The starting design is a nanobody that lays its three CDRs across a largely helical face of a flavodoxin-like domain-containing protein from a Candidatus Aenigmatarchaeota archaeon.

Target: MKIIMAFSSGDNSAEAIIDLLLSRSKKKFYNVKLSDVSKVKSFDIFELASLKVPDVVTEKLENRVSEMIRKGKKHLIISGQLSIITKYGYVPLINIEGCKNLNPWMIIFFDIIGSDSRGDQQSMDRQYALLLSTITESFLKTIKVDIKNINKSIKELSNIIKEMV

Starting nanobody: QVQLVETGGGLVQAGGSLRLSCVASGGTRKIFNMGWFRQAPGKERDFVAGIFIEIGFTYYQDSVKGRFTISRDNAKNTVYLQMNSLKPEDTAVYYCKADRDSEDDDYEGEEVWGRGTLVTVSS

Modelled complex:
Amino acid sequence: MKIIMAFSSGDNSAEAIIDLLLSRSKKKFYNVKLSDVSKVKSFDIFELASLKVPDVVTEKLENRVSEMIRKGKKHLIISGQLSIITKYGYVPLINIEGCKNLNPWMIIFFDIIGSDSRGDQQSMDRQYALLLSTITESFLKTIKVDIKNINKSIKELSNIIKEMV
Amino acid sequence: QVQLVETGGGLVQAGGSLRLSCVASGGTRKIFNMGWFRQAPGKERDFVAGIFIEIGFTYYQDSVKGRFTISRDNAKNTVYLQMNSLKPEDTAVYYCKADRDSEDDDYEGEEVWGRGTLVTVSS
């Protein structure tokens, strides 16, 4: 089984793009969203600033993926923001150990063109995605998303997903 | 054939508001994305705002964030653009665009455009 991880910076655009792709797909894929995992009420502002945020989110993600695999779900795409910015700085939502345990085949990073997303978070997310891909020995693919022409991004993504099956 | 009809354009003072509507009619294939573009005289057509129709995800050009809101009414096959805090530089013809499923089952989709509605913002 191949797992794809698809990340965006600064918002939930990765989750939306994957949802859009899957709504038009004839094949059965499952979007496992970080926003669903991370919006448990235990993530208040104080916990989001703590050093444990990556570990908590990662544990919940691993549990969700394990449950889906036990139920016979085969084609999983994990999607979401790679990080959040707090008053204390950059906090990733996925730790290294959990990413290794999930063993992705490919990591996709959405590089949004025309967004007001400032370079610091996106630059740090790009570097962290590279680290994760290196440690997990997964492919890393950057997809440039032009919000003026979403269809182009959907076509690129659909070609990648054909490789999962 | 699907047709897009824009309404709601007109003349407004700077700082004012307008609401544009785009009604989609006549087609049978699914529309998965709709948006607004604008073209000022002598300029290229520029993106304003978009929405993924089924899931409601909205996205905006940076220059209009916080001032413009795109929304939908799927029962009426209508997309709206609420424009607040209008500035003279918002003066343009506003076009509605829809992306619909293609006959060829290739994910790329097909674009459909409306004829546009003029928005003039005076000082």
């Amino acid at each position: 089984m191949k797992i794809i991880m698809a990340f965006s910076s600064g918002d939930n655009s990765a989750e939306a793009i994957i949802d859009l792709l899957l709504s038009r797909s004839k094949k059965k894929f499952y979007n496992v969203k970080l926003s669903d995992v991370s919006k448990v009420k235990s993530f208040d502002i104080f916990e989001l600033a703590s050093l444990k945020v990556p570990d908590v989110v990662t544990e919940k993600l691993e549990n969700r993926v394990s449950e889906m695999i036990r139920k016979g779900k085969k084609h999983l795409i994990i999607s979401g923001q790679l990080s959040i910015i707090t008053k204390y700085g950059y906090v990733p939502l996925i730790n290294i150990e959990g990413c290794k345990n999930l063993n992705p085949w490919m990591i996709i990073f959405f590089d949004i063109i025309g967004s007001d997303s400032r370079g610091d978070q996106q630059s740090m997310d790009r570097q962290y995605a590279l680290l994760l891909s290196t440690i997990t020995e997964s492919f890393l693919k950057t997809i440039k998303v032009d919000i003026k022409n979403i269809n182009k991004s959907i076509k690129e993504l659909s070609n990648i997903i054909k490789e999962m099956v | 054939q699907v047709q897009l009809v824009e309404t709601g354009g007109g003349l407004v003072q700077a700082g004012g508001s307008l609401r544009l509507s785009c009604v989609a009619s006549g087609g049978t294939r699914k529309i998965f994305n709709m948006g607004w573009f604008r073209q000022a005289p002598g300029k290229e057509r520029d993106f304003v705002a978009g929405i993924f129709i089924e899931i409601g995800f909205t996205y905006y050009q940076d220059s209009v964030k916080g001032r413009f809101t795109i929304s939908r009414d799927n029962a009426k096959n209508t997309v709206y653009l609420q424009m607040n805090s209008l500035k003279p530089e918002d003066t343009a013809v506003y076009y509605c665009k829809a992306d619909r499923d293609s006959e060829d089952d290739d994910y790329e989709g097909e674009e459909v455009w409306g004829r546009g509605t003029l928005v003039t913002v005076s000082s």

All structures and binding outcomes here are computed, with no experiment behind them. Numbering is sequential along each chain, not by an antibody scheme.

The binder's F32, F52, I55 and F57 cover a patch around target A16, L20 and I150, while its F47 and Y59 rest on the target loop at I147. In CDR3, Y107 lies against target R24, and D101 and E108 form salt bridges with target R24 and K155, respectively. This design is our first reference.

After F52I, the binder is predicted to hold the target far more loosely than the reference does. The phenylalanine sits against target A16, L20 and I150, whereas the isoleucine variant finds no reliable pose. Hydrophobicity alone seems insufficient without the reach of a ring.

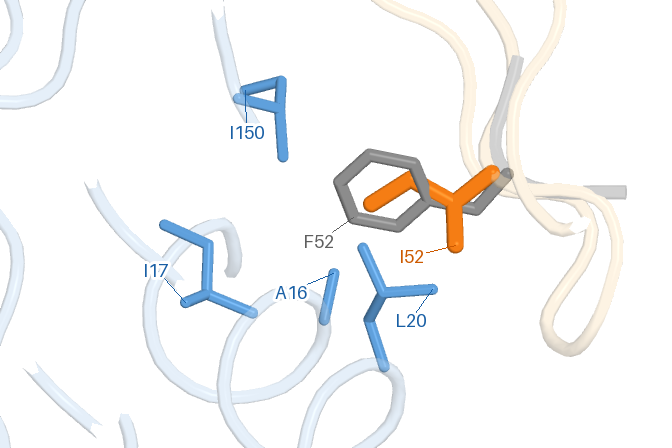
F52I overlaid on the reference pose near target A16, I17, L20 and I150, with the old side chain gray, the new orange and target residues blue. Each close-up shows one of several predicted models, with close polar atoms joined by dashes; some don't hold up in repeat predictions, and the text doesn't count them.

With F32I/Y107H, predicted binding goes down sharply. Binder F32 had covered target L20, R24 and N151, and binder Y107 had hydrogen-bonded to target R24 and S25. Both side chains shrink and no convincing complex forms, but we cannot apportion the loss.

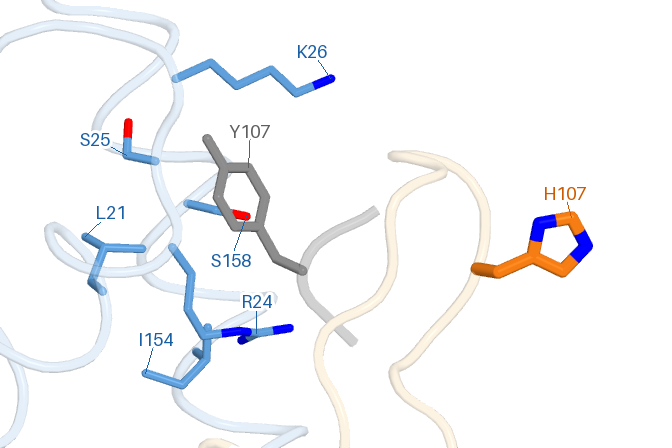
Y107H overlaid on the reference pose near target R24, S25 and S158.

The D99T variant, modelled with the target, appears a much weaker binder. Aspartate hydrogen-bonds to target N151; with threonine, the binder's placement becomes uncertain. Perhaps the neutral, branched side chain cannot preserve that bond or the shape of CDR3.

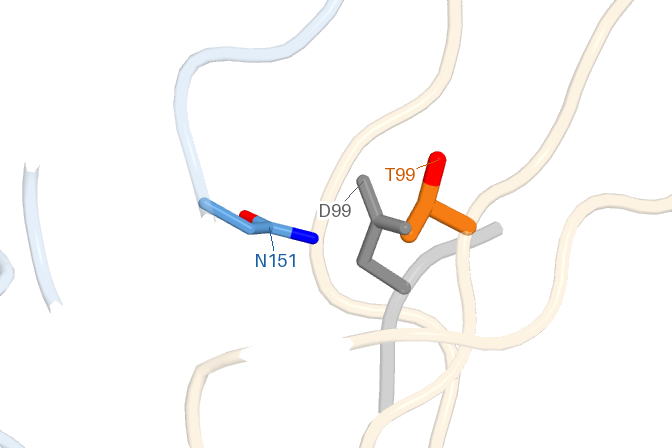
D99T beside target N151.

Think of F32W/I55V as a predicted upgrade, and our new reference. Tryptophan keeps target L20, R24 and N151 and reaches on to I150 and I154. Valine retains target A16 and D19 and adds L20. The larger ring plausibly buries enough extra surface to offset lost CDR3 backbone hydrogen bonds, although either mutation could carry the gain.

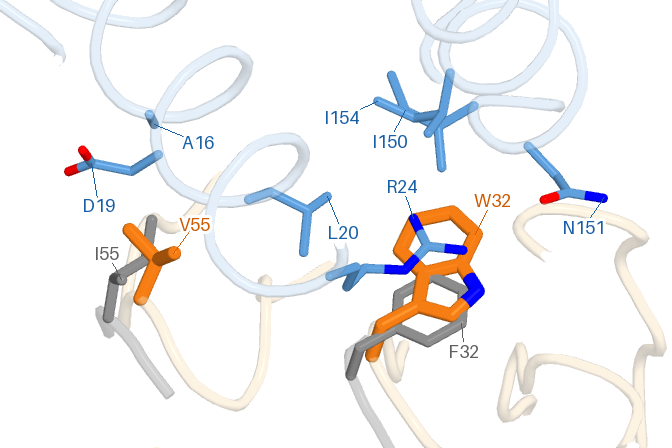
F32W/I55V among target A16, D19, L20, R24, I150 and I154.

F52W/F57Y on the target is a probable improvement in modelled binding, and is carried forward too. Binder position 52 keeps target A16, I17 and I150 but trades L20 for I147, whose backbone accepts a hydrogen bond from the indole. Binder position 57 stays on target S13 and A16, adds I147 and hydrogen-bonds to D11. The pose shifts, bringing binder E54 onto target L20. Rings bearing a donor seem to suit this partly polar surface, though their separate contributions are unknown.

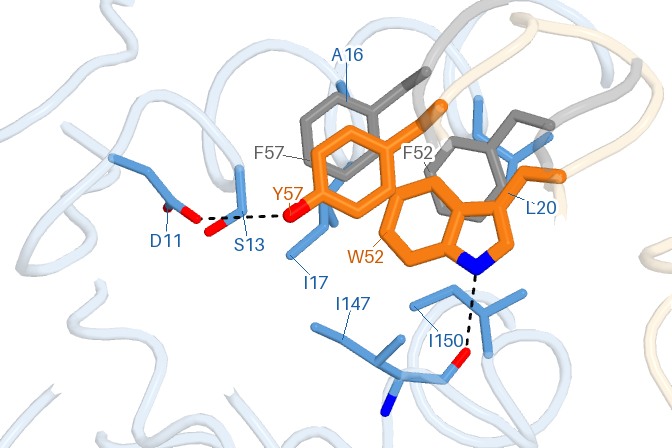
F52W/F57Y among target D11, S13, A16, I17, I147 and I150.

After Y59K/Y107F, the expected grip is far looser than the reference's, with no settled pose. Binder Y59 had rested on target I147 and K148, and binder Y107 on target I154 and K155. The new lysine may be repelled by target K148, but the missing hydroxyl at 107 could also matter.

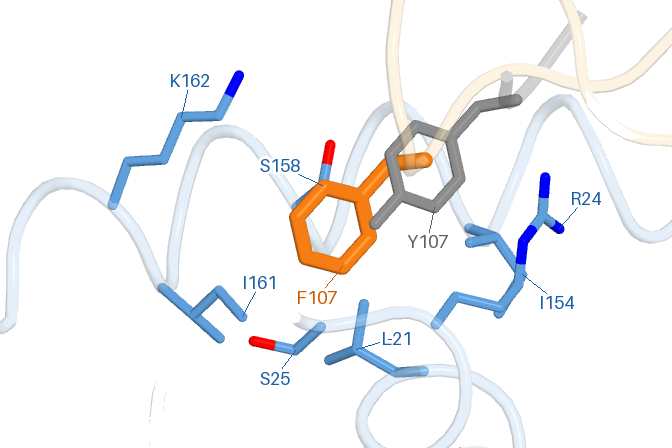
Y107F near target R24, S25, I154 and S158.

What happens to computed binding with Y57L/Y107L is that it falls steeply, leaving no dependable complex. Leucine cannot reproduce the hydrogen bond from binder Y57 to target D11, and at 107 it offers less surface to target I154 and K155. Either loss might be responsible.

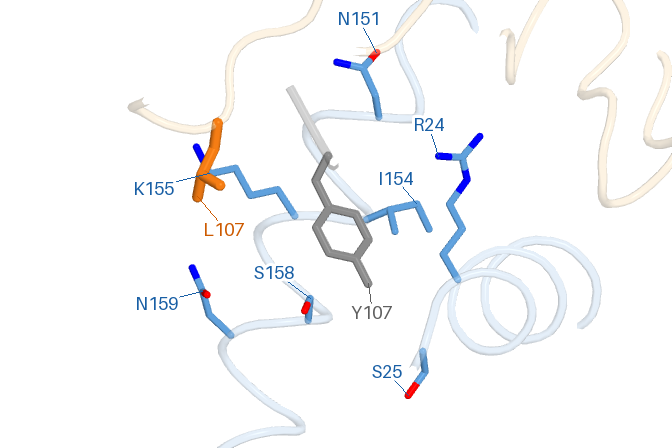
Y107L overlaid on the reference pose near target I154, K155 and S158.

Modelled in the complex, E111Q seems no different as a binder, so the reference stands. Neither glutamate nor glutamine touches the target consistently, which probably explains why the charge matters little.

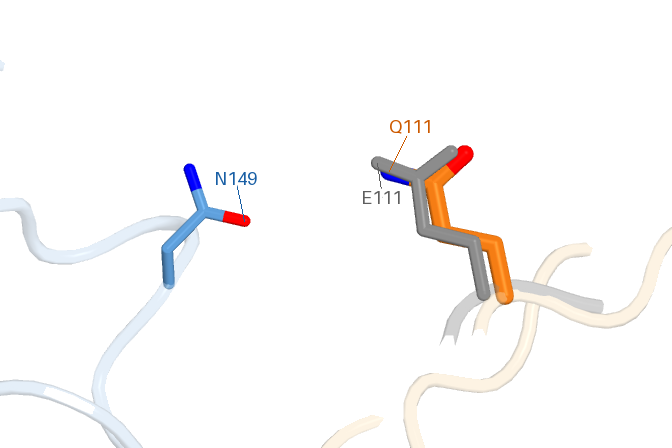
E111Q with target N149.

Read V55L as a large downgrade in predicted binding. Valine fits against target D19 and L20, while the leucine variant cannot be placed with confidence. Since the equally large isoleucine was accommodated earlier, I suspect shape: this site may prefer branching at the beta carbon.

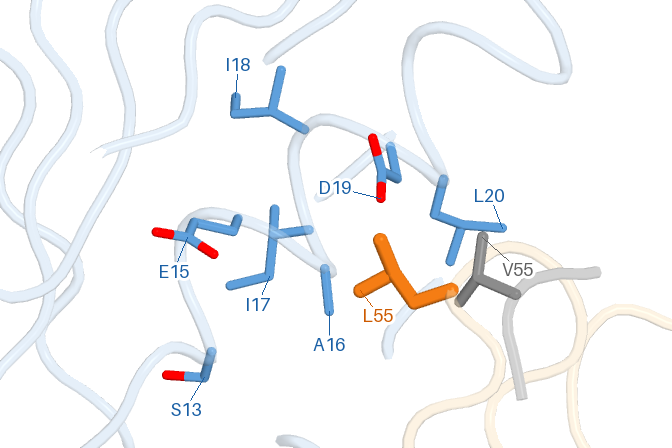
V55L overlaid on the reference pose near target A16, D19 and L20.

For Y59A, the prediction is severe impairment. Alanine removes the ring that lay on target I147 and K148, and no well-defined pose remains. That ring probably braces the binder against the target loop.

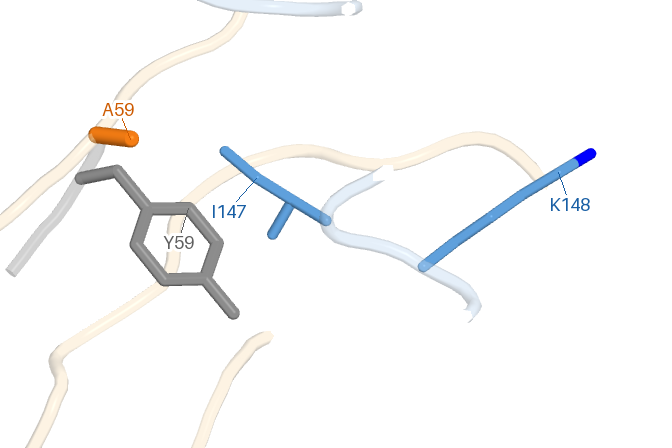
Y59A beside target I147 and K148.

After D106E, the binder is predicted to hold on more tightly than the reference, and replaces it. Both acids merely graze target R24, so the contacts do not explain the gain.

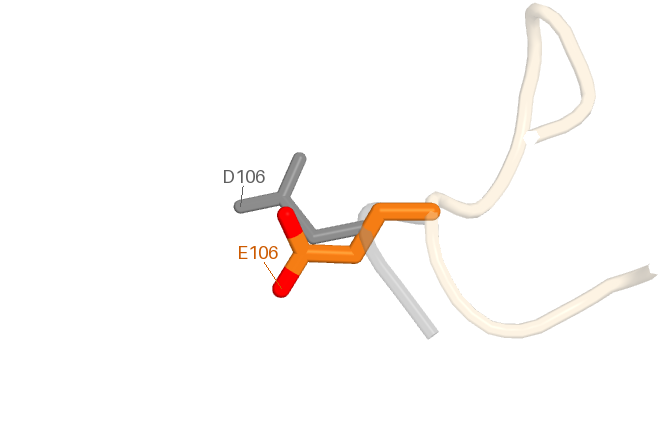
D106E, with no target residue near enough to draw.

With G109S, computed binding goes up, and this mutation also joins the reference. Serine, like glycine, only brushes target N151. It may restrain CDR3, but the contacts themselves offer no explanation.

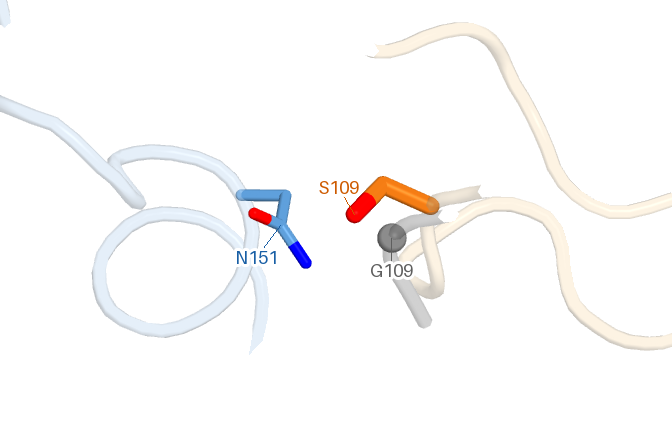
G109S beside target N151.

The Y59L variant, as modelled, looks a far weaker binder. Leucine gives up the tyrosine's hold on target I147 and K148 and scarcely reaches I150. The binder shifts, its W52 meeting target R24 and N151 while its W32 leaves target L20 and N151. Taken with alanine, this suggests that position 59 needs more than a nonpolar side chain, probably a broad ring.

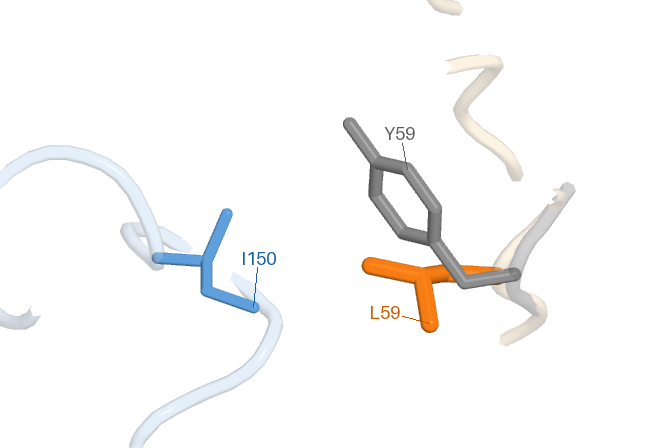
Y59L near target I150, with the reference binder overlaid on the new pose.

Think of I31A/E108D as neutral for predicted binding; the reference is unchanged. Binder position 31 only skims target R24 either way. The shorter acid at 108 loses the salt bridge to target K155, and binder K30 slips off target R24. These contacts appear dispensable, unless the two mutations offset each other.

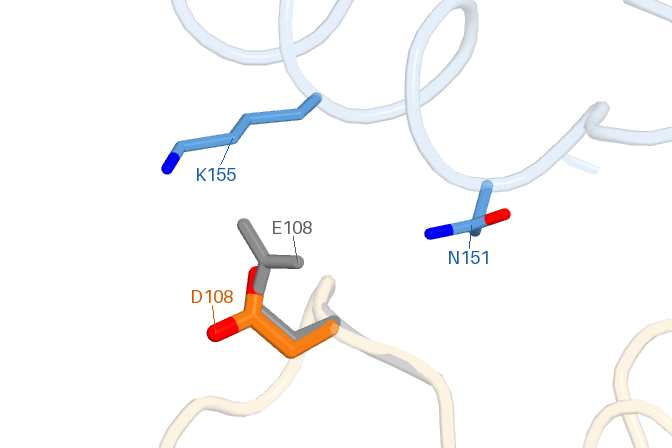
E108D near target N151 and K155.

W52Y/Y107E on the target is, by prediction, a major impairment, with no trustworthy pose. Binder W52 had bonded to the backbone of target I147, and tyrosine places its donor differently. Binder Y107 had covered target I154, K155 and S158, packing that glutamate may replace poorly despite the nearby lysine. The effects cannot be separated.

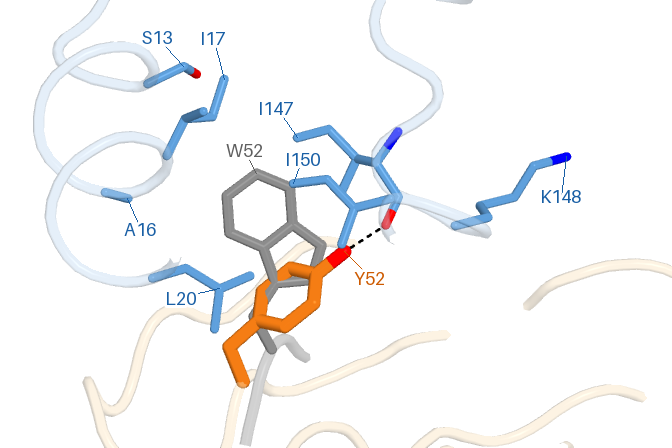
W52Y among target A16, I17, I147 and I150.

After Y57N, the modelled binder holds on much more loosely than the reference. Tyrosine lies over target S13 and A16 and hydrogen-bonds to D11 and R118, whereas asparagine hardly reaches A16. The pose moves, pulling binder W32 off target L20 and N151. A polar group apparently needs the ring's length and packing to serve here.

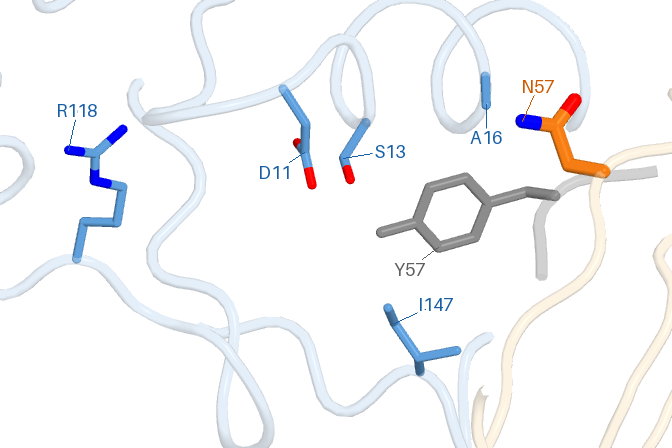
Y57N near target D11, S13, A16 and R118.

The best design overall is therefore F32W/F52W/I55V/F57Y/D106E/G109S, with a confidently modelled interface and far better predicted binding than the start.

Final nanobody: QVQLVETGGGLVQAGGSLRLSCVASGGTRKIWNMGWFRQAPGKERDFVAGIWIEVGYTYYQDSVKGRFTISRDNAKNTVYLQMNSLKPEDTAVYYCKADRDSEDDEYESEEVWGRGTLVTVSS

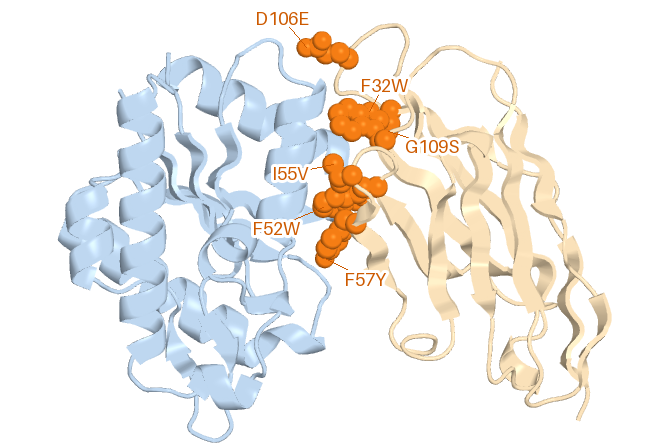
The final complex, with the target pale blue, the binder pale orange and side chains that differ from the start as orange spheres.

The predictions favor a binder with an aromatic core. Its W32 covers target L20, R24 and I154, its W52 spans target A16, I17 and I150 while bonding to the I147 backbone, and its Y57 reaches target D11 and R118. These arrived in paired mutations, so individual credit is uncertain. The binder's Y59 belongs against target I147 and K148, and a beta-branched residue at 55 against target D19 and L20. Binder Y107 also looks worth keeping, though it was never changed alone.

Around that core, the favored design sets acids against target bases: E54 and D101 on target R24, D105 and E108 on target K155. It retains D99 and benefits from E106 and S109, although those two hardly meet the target. Binder positions 31, 108 and 111 seem more forgiving. Above all, the predictions argue against exchanging the interface rings for smaller, aliphatic or charged side chains.